# Nanobody variants against a PAC domain-containing protein

The target is a PAC domain-containing protein from Actinomycetaceae: MEAAESEAIPREVISGEAISREDSEYVASFKPLVEFLGVALGESTEVVLHDVSDLDHSVIAIANSHVTQRTVGSPATDLMLRVLRAGEGTTADYLTGYEAITPGRARTLRSSTFFIRRRGRIIGMLCLNSDQTVLRQLDETVKKIAALYFPNPERRKEAPAEKPEILASSVADMKTAAMESVLSRYHVSVDHLTQAERLEVVRSLDEDGFFQLRGAVTDLALAMNLSEPTVYRYLRQARA

The starting nanobody, numbered sequentially along its chain, is: EVQLVESGGGLVQAGGSLRLSCVASGITISGDLMAWYRQPPGNERDWVATITSGGTQYADSVKGRFTVSRDNAKNTLYLQMNSLEPEDTATYYCWDLQNDIWGQGTLVTVSS

In silico complex, binder last:
């Protein structure tokens, strides 16, 4: 007669709701971390905890909210929506050091996001938004002071920035550093350099005076996995 | 027109290497949050690598074999893929997350 008492709720409905509630409880367990990081990282870093179950009201905890003027109940960001849309597969565990802006305030922030996952799915996000205005002002002040004390600072800065001087204690260390400096520009292993790239490596080193050093051809041949005759051929091409 | 164009895909034997390029036009990608994704045949898109001004990150399956980099002067994002395995077979896409722009993809096929 009162079978309704024993059959009131289908198990699949309860399991579905229980799973969603478990996800939200897991995300909410990060709320004390929001408070801790808000104090530990200082007033210029906002800490935001998002639950992705309600993207219109995803913010469930926030510290130092004056940075963006957001509140609990604020919506997901456009970046969150893009990540969730693309992330049906795996995504990175976190993203750091990217630019974010506050609409209407024209303020640029340095931002980072940690992804909270359960069973392979992103269910929350912990975001840091750092206002670097004071650091930028300090950096600009230091540059102004440097310009005052070093005539023609642009000329000096450009020379060191374009080609940092190598201060080595030995000729062997100098050769190694010079080769690494040029080769690092290509972000590939030496075996995957094209013929044109190899010629540019040799040309750059020749312009730097590398081949005036004793044993330079031999060292470069070893570093590039080439024969010495091959290095000489590139050197002749570079000087033509 | 704002677009990202991938190139450098092709057929390669297992253990081989390829370098993918993603050339941006109509926008400047310097400093942008950029990523490489791949879509294996018949499967969903998987994250491969991310680059920000703060550094690079890689999926566990490619860590140590793939390197993402950027040449600001050429407005180009690169993916150097070494020690390729048949499981790396996929269409590779670059994504500018800052501007929400995807490239059209370049197919990489790794034969056993």
């Amino acid at each position: 007669m009162e079978a309704a008492e024993s059959e009131a709720i289908p198990r699949e409905v309860i399991s579905g709701e229980a799973i969603s509630r478990e996800d939200s409880e897991y995300v909410a367990s990060f709320k004390p971390l929001v408070e801790f990081l808000g104090v530990a990282l200082g007033e210029s870093t906002e800490v935001v905890l998002h639950d992705v179950s309600d993207l219109d009201h995803s913010v469930i905890a926030i510290a130092n909210s004056h940075v963006t003027q957001r509140t609990v109940g604020s919506p997901a960001t456009d970046l969150m929506l893009r990540v969730l849309r693309a992330g049906e597969g795996t995504t990175a565990d976190y993203l750091t050091g990217y630019e974010a802006i506050t609409p209407g305030r024209a303020r640029t922030l340095r931002s980072s996001t940690f992804f909270i996952r359960r069973r392979g799915r992103i269910i929350g996000m912990l975001c840091l938004n750092s206002d670097q205005t004071v650091l930028r002002q300090l950096d600009e002040t230091v540059k102004k002071i440097a310009a005052l004390y070093f005539p023609n600072p642009e000329r000096r800065k450009e020379a060191p920035a374009e080609k940092p001087e190598i201060l080595a204690s030995s000729v062997a260390d100098m050769k190694t550093a010079a080769m690494e400096s040029v080769l690092s520009r290509y972000h590939v292993s030496v075996d995957h350099l094209t013929q044109a790239e190899r010629l540019e490596v040799v040309r750059s080193l020749d312009e730097d005076g590398f081949f005036q050093l004793r044993g330079a051809v031999t060292d470069l041949a070893l570093a590039m996995n080439l024969s010495e005759p091959t290095v000489y051929r590139y050197l002749r091409q570079a000087r033509a | 027109e704002v677009q990202l164009v991938e190139s450098g895909g092709g057929l390669v034997q297992a253990g081989g290497s390829l370098r993918l390029s993603c050339v941006a036009s109509g926008i400047t990608i310097s400093g942008d949050l950029m990523a490489w994704y791949r879509q294996p045949p018949g499967n969903e898109r998987d994250w491969v690598a991310t680059i920000t001004s703060g550094g690079t990150q890689y999926a566990d399956s490619v860590k140590g074999r793939f390197t993402v980099s950027r040449d600001n002067a050429k407005n180009t994002l690169y993916l150097q893929m070494n020690s390729l395995e048949p499981e790396d077979t996929a269409t590779y896409y670059c994504w500018d997350l800052q501007n929400d722009i995807w490239g059209q993809g370049t197919l990489v096929t790794v034969s056993s």

All structures and binding effects here are computed predictions, not measurements.

1. Is it true that the swaps S53N and D100E would leave the starting nanobody's binding unaffected? No, predicted binding drops. These CDR2 and CDR3 swaps enlarge two polar side chains, but neither design docks reliably, so contacts cannot explain the drop. The starting design remains the template, the best so far.

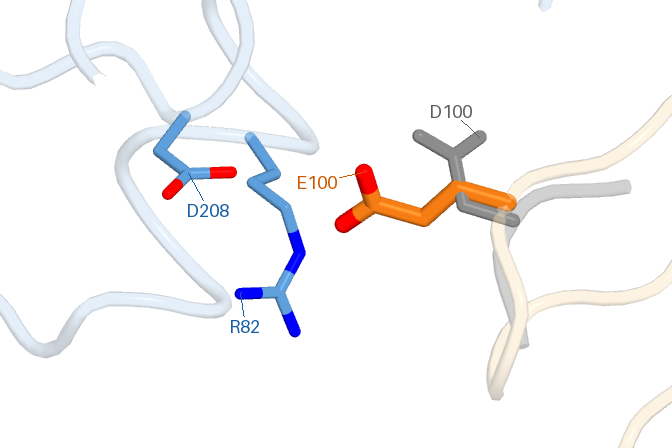
D100E is shown with target R82 and D208, with the old side chain gray, the new one orange and target residues blue. Dashes in these pictures mark polar contacts in a single prediction; the description keeps to bonds found in a majority of the models.

2. Do D32N and Q57M make the association less stable? Yes, it is predicted to become less stable. CDR1 loses a negative charge, and CDR2 trades an amide for a hydrophobic side chain. With the binding position again uncertain, the cause is unclear. The template stays.

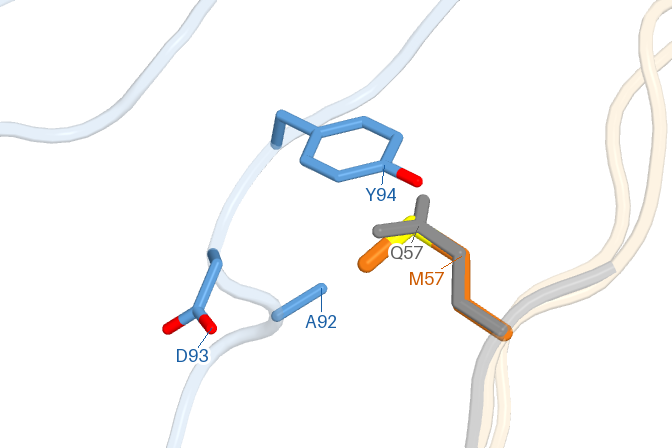
Q57M is shown with target A92, D93 and Y94.

3. Could L33I and S53D cost the binder some of its grip? No, the predicted grip tightens, and a well-defined complex appears. In CDR1, I33 rests against target L79, L95 and Y98, while D53 in CDR2 only grazes target T96 and G97. Isoleucine plausibly suits that hydrophobic cluster, though the two swaps' contributions cannot be separated. Both enter the template.

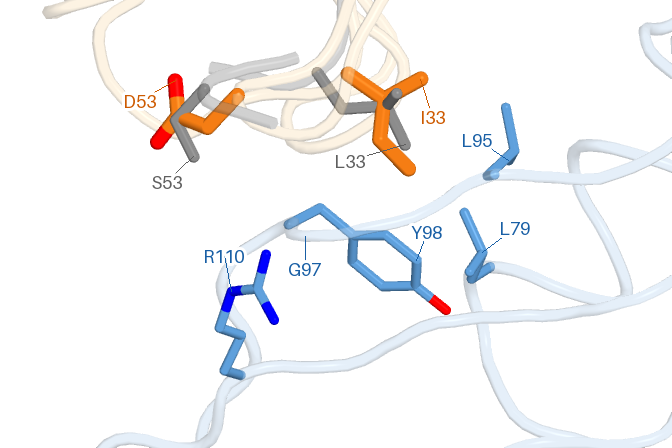
L33I and S53D are shown with target L79, L95, G97, Y98 and R110.

4. Do G31M and I33R, both in CDR1, make the nanobody bind better? No, predicted binding is far worse. In the template, G31 shares a backbone hydrogen bond with target E99, and I33 meets the hydrophobic cluster. The variant has no reliable placement. Arginine may bring charge into a nonpolar site, and methionine may hinder the backbone's approach. Neither is kept.

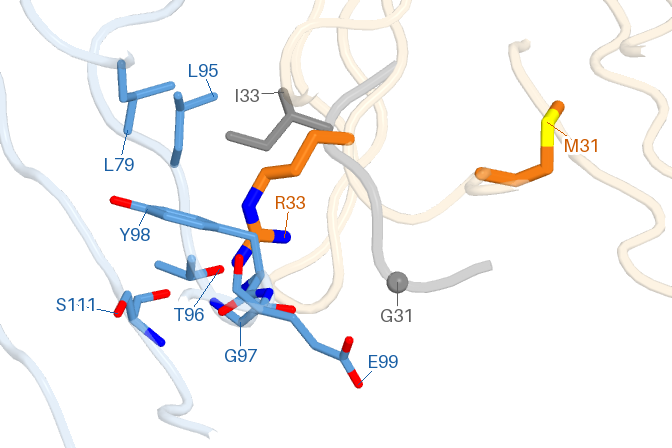
G31M and I33R are shown with target L79, L95, Y98 and E99.

5. Would I33F and D53Q leave binding unaffected? No, computed binding falls sharply. I33's hydrophobic packing and D53's light contact give way to an uncertain arrangement. A rigid aromatic ring may fit poorly beside target L95 and Y98, although the change at 53 could contribute. The template stands.

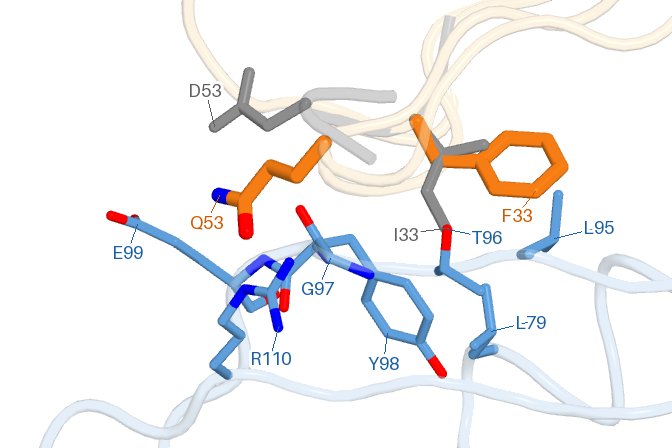
I33F and D53Q are shown with target L79, L95, G97 and Y98.

6. Do the CDR3 swaps W95V and L97W make the association less stable? Yes, modelled stability declines. The template's W95 lies against R82 and A86 on a target helix, while its L97 contacts target L79 and R82 and hydrogen-bonds to R82 through its backbone. The variant docks unconvincingly, perhaps because relocating the large ring leaves one spot bare and crowds another. It is dropped.

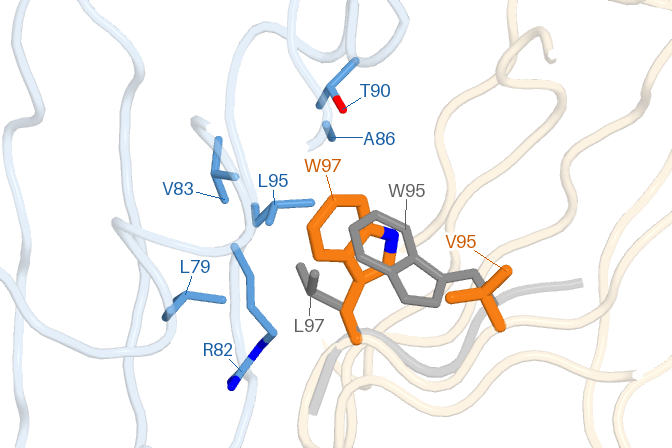
W95V and L97W are shown with target L79, R82, V83 and A86.

7. Could W95E and L97Y loosen the binder's grip? Yes, the predicted grip loosens greatly, and the helix contacts of W95 and L97 have no dependable replacement. Glutamate might seem a partner for target R82, but it lacks tryptophan's broad packing surface, and tyrosine may be too bulky at 97. The template is unchanged.

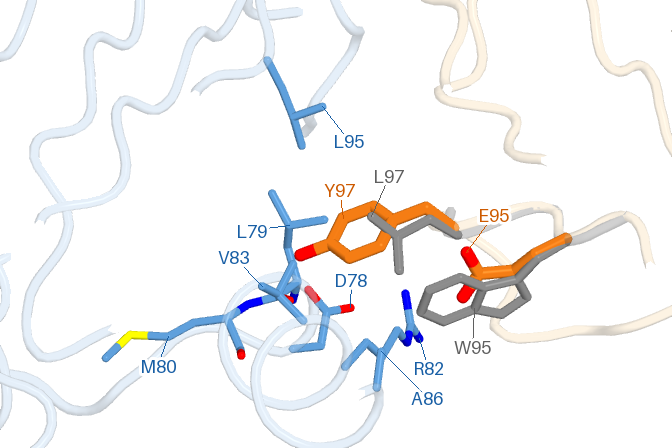
W95E and L97Y are shown with target L79, R82, V83 and A86.

8. Do I33G and D53Y improve binding? No, it is predicted to be much worse, with no clear docking position. Glycine removes the side chain that meets target L79, L95 and Y98, while tyrosine adds bulk where D53 only brushes the target. Either could be responsible, and both are discarded.

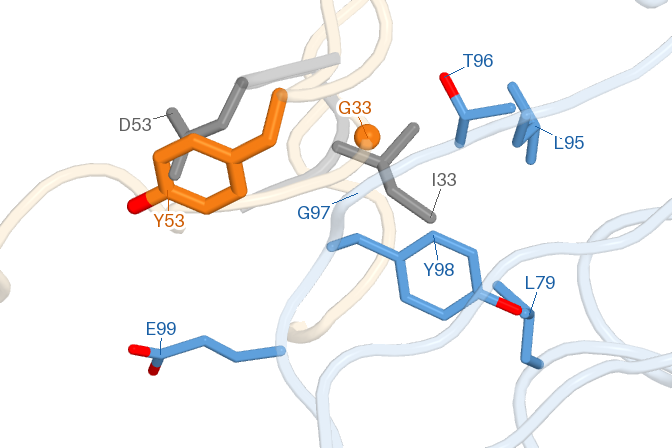
I33G and D53Y are shown with target L79, L95, G97 and Y98.

9. Is it true that L97I would leave binding unaffected? Yes, predicted binding is essentially unaffected. Residue 97 keeps its backbone hydrogen bond to target R82 but loses its packing against L79 and R82. Elsewhere, binder T28 and Y37 gain contacts with target A159 and T90, respectively, while binder D32 nears the target's like-charged E162. These changes may cancel out. The template keeps L97.

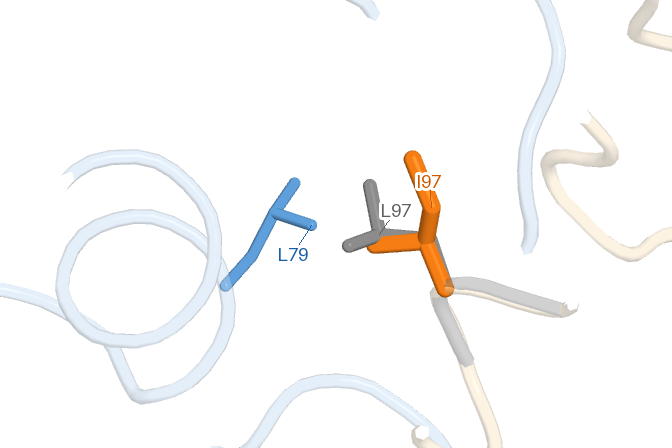
L97I is shown with target L79.

10. Does I33M make the association less stable? Yes, it is computed to be far less stable. I33's packing against target L79, L95 and Y98 gives way to an ill-defined complex. This lone swap shows that hydrophobicity is not enough here: the site seems to prefer isoleucine's branched shape to a long, flexible chain. I33 stays.

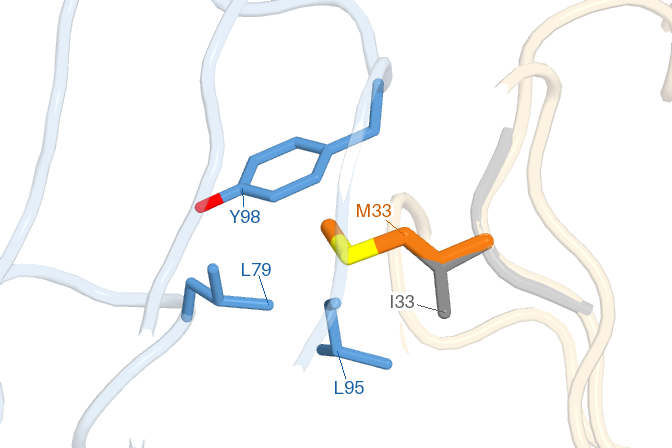
I33M is shown with target L79, L95 and Y98.

11. Could Q57Y in CDR2 and Q98N in CDR3 cost the binder some grip? No, the predicted grip tightens greatly. Q57 contacts target A92 and Y94 and hydrogen-bonds to the backbone of D93 and Y94. Y57 retains that packing, adds target L95 and bonds to the backbone of T96 instead. N98 preserves Q98's hydrogen bonds with target R82 and E99.

Elsewhere, binder W47 trades target A92 for G89, binder W95 gains target R85, and binder I33 and T50 lose target L79 and L95, respectively. The tyrosine ring's wider coverage of the target strand may explain the gain, but neither swap is tested alone. Both join the template.

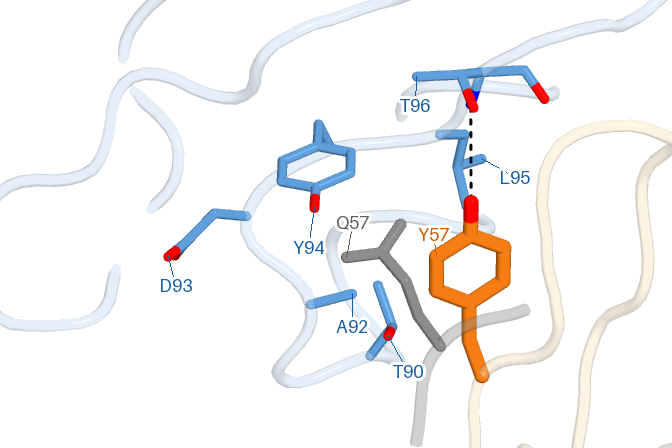
Q57Y is shown with target A92, D93, Y94, L95 and T96.

12. Does L97I make this new template bind better? Yes, predicted binding goes up. Here L97 offers only a backbone hydrogen bond to target R82, whereas I97 also packs against that residue. Binder W95 loses contact with R82, and binder W47 with target G89. Unlike in variant 9, leucine has no packing to give up, which may be why the swap now helps. It is carried forward.

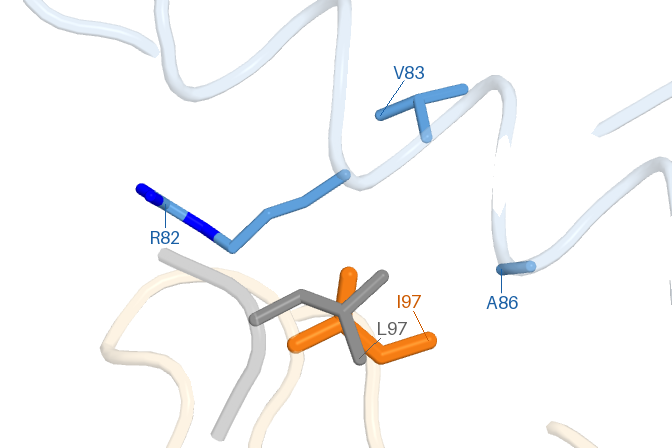
L97I is shown with target R82, V83 and A86.

13. Would I33V and I97V leave binding unaffected? No, predicted binding drops steeply, though each side chain loses just one carbon. V33 keeps target Y98 but no longer reaches L95. V97 touches target R82 and V83 but loses the backbone hydrogen bond to R82. Binder W95 regains R82, while binder D100 loses its salt bridge to target R85. Valine may be too short at one or both positions, and the template keeps its isoleucines.

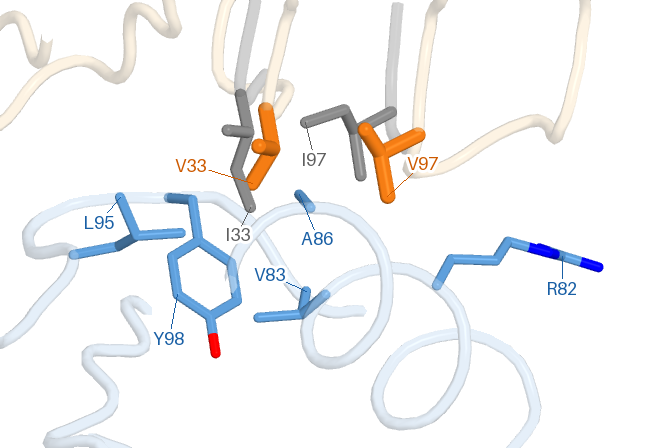
I33V and I97V are shown with target R82, V83, L95 and Y98.

14. Do I33S and I97K destabilize the association? Yes, modelled stability is far lower, and the binder's placement becomes unreliable. Small, polar serine probably cannot replace I33's packing against target L95 and Y98, and lysine may be repelled by target R82, where I97 rests. Neither is adopted.

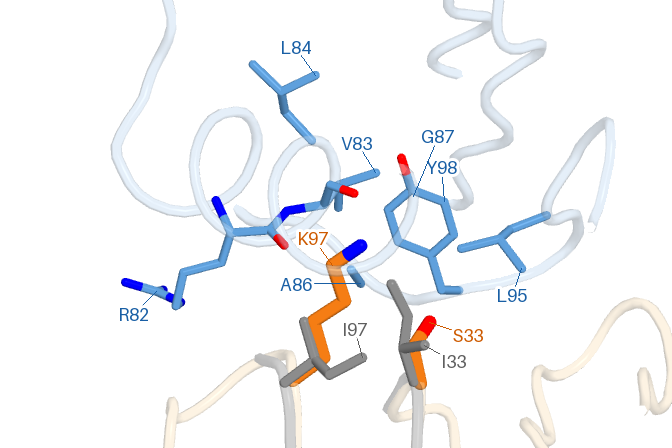
I33S and I97K are shown with target R82, V83, L95 and Y98.

15. Do D53A and Y57Q make the nanobody bind better? No, predicted binding is far worse, and the binder shifts. D53's backbone hydrogen bond with target G97 dwindles to a faint contact. Q57 touches and hydrogen-bonds to target Y94 but lacks Y57's contacts with A92, L95 and T96. Among other changes, binder G31 loses its bond to target E99, and binder E44 nears the target's like-charged E88. The swaps together appear to unseat CDR2 from the strand, and the template stays.

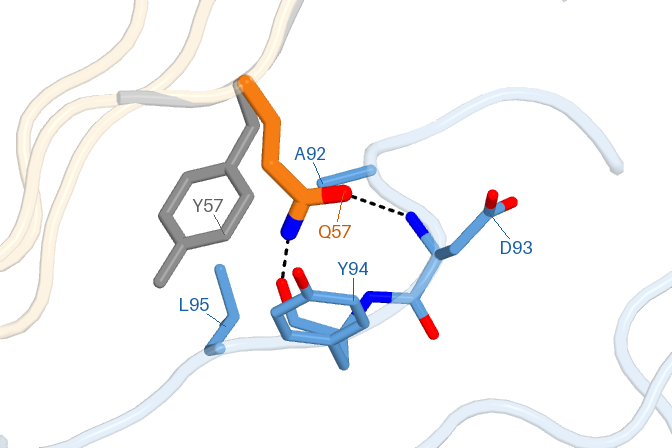
Y57Q is shown with target A92, D93, Y94 and L95.

The best design overall is variant 12, carrying L33I, S53D, Q57Y, L97I and Q98N. It is predicted to bind far better than the start, with a confidently modelled interface.

Its sequence is: EVQLVESGGGLVQAGGSLRLSCVASGITISGDIMAWYRQPPGNERDWVATITDGGTYYADSVKGRFTVSRDNAKNTLYLQMNSLEPEDTATYYCWDINNDIWGQGTLVTVSS

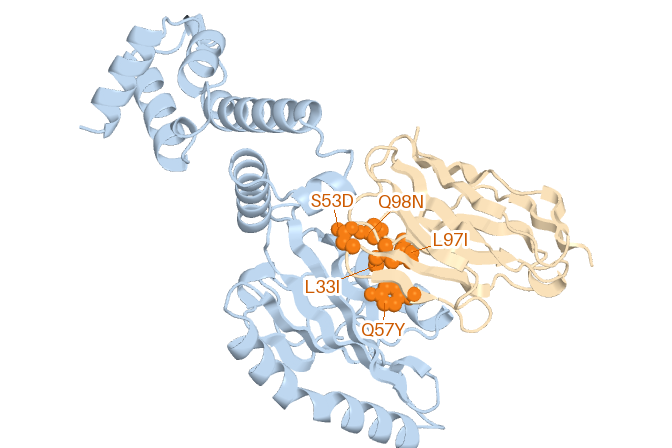
The final complex is shown with the target pale blue, the binder pale orange and side chains that differ from the start as orange spheres.

The predictions favor a binder that holds both a strand and a helix of this target. Along the strand, they favor isoleucine at 33 against target L95 and Y98, and tyrosine at 57, packing across target A92, Y94 and L95 and hydrogen-bonding to T96. The backbones of binder G31, D53 and G54 bond to target E99, G97 and T96, respectively.

At the helix, they favor a broad aromatic W95 against target R85 and A86, a branched I97 against R82, and an acidic D100 paired with R85. The binder's polar N98 links target R82 and E99, while its framework W47 covers target T90 and T91.

They argue against methionine at 33 and, on the less direct evidence of paired swaps, against smaller, aromatic or positively charged residues at 33 and 97, or giving up the rings at 57 and 95.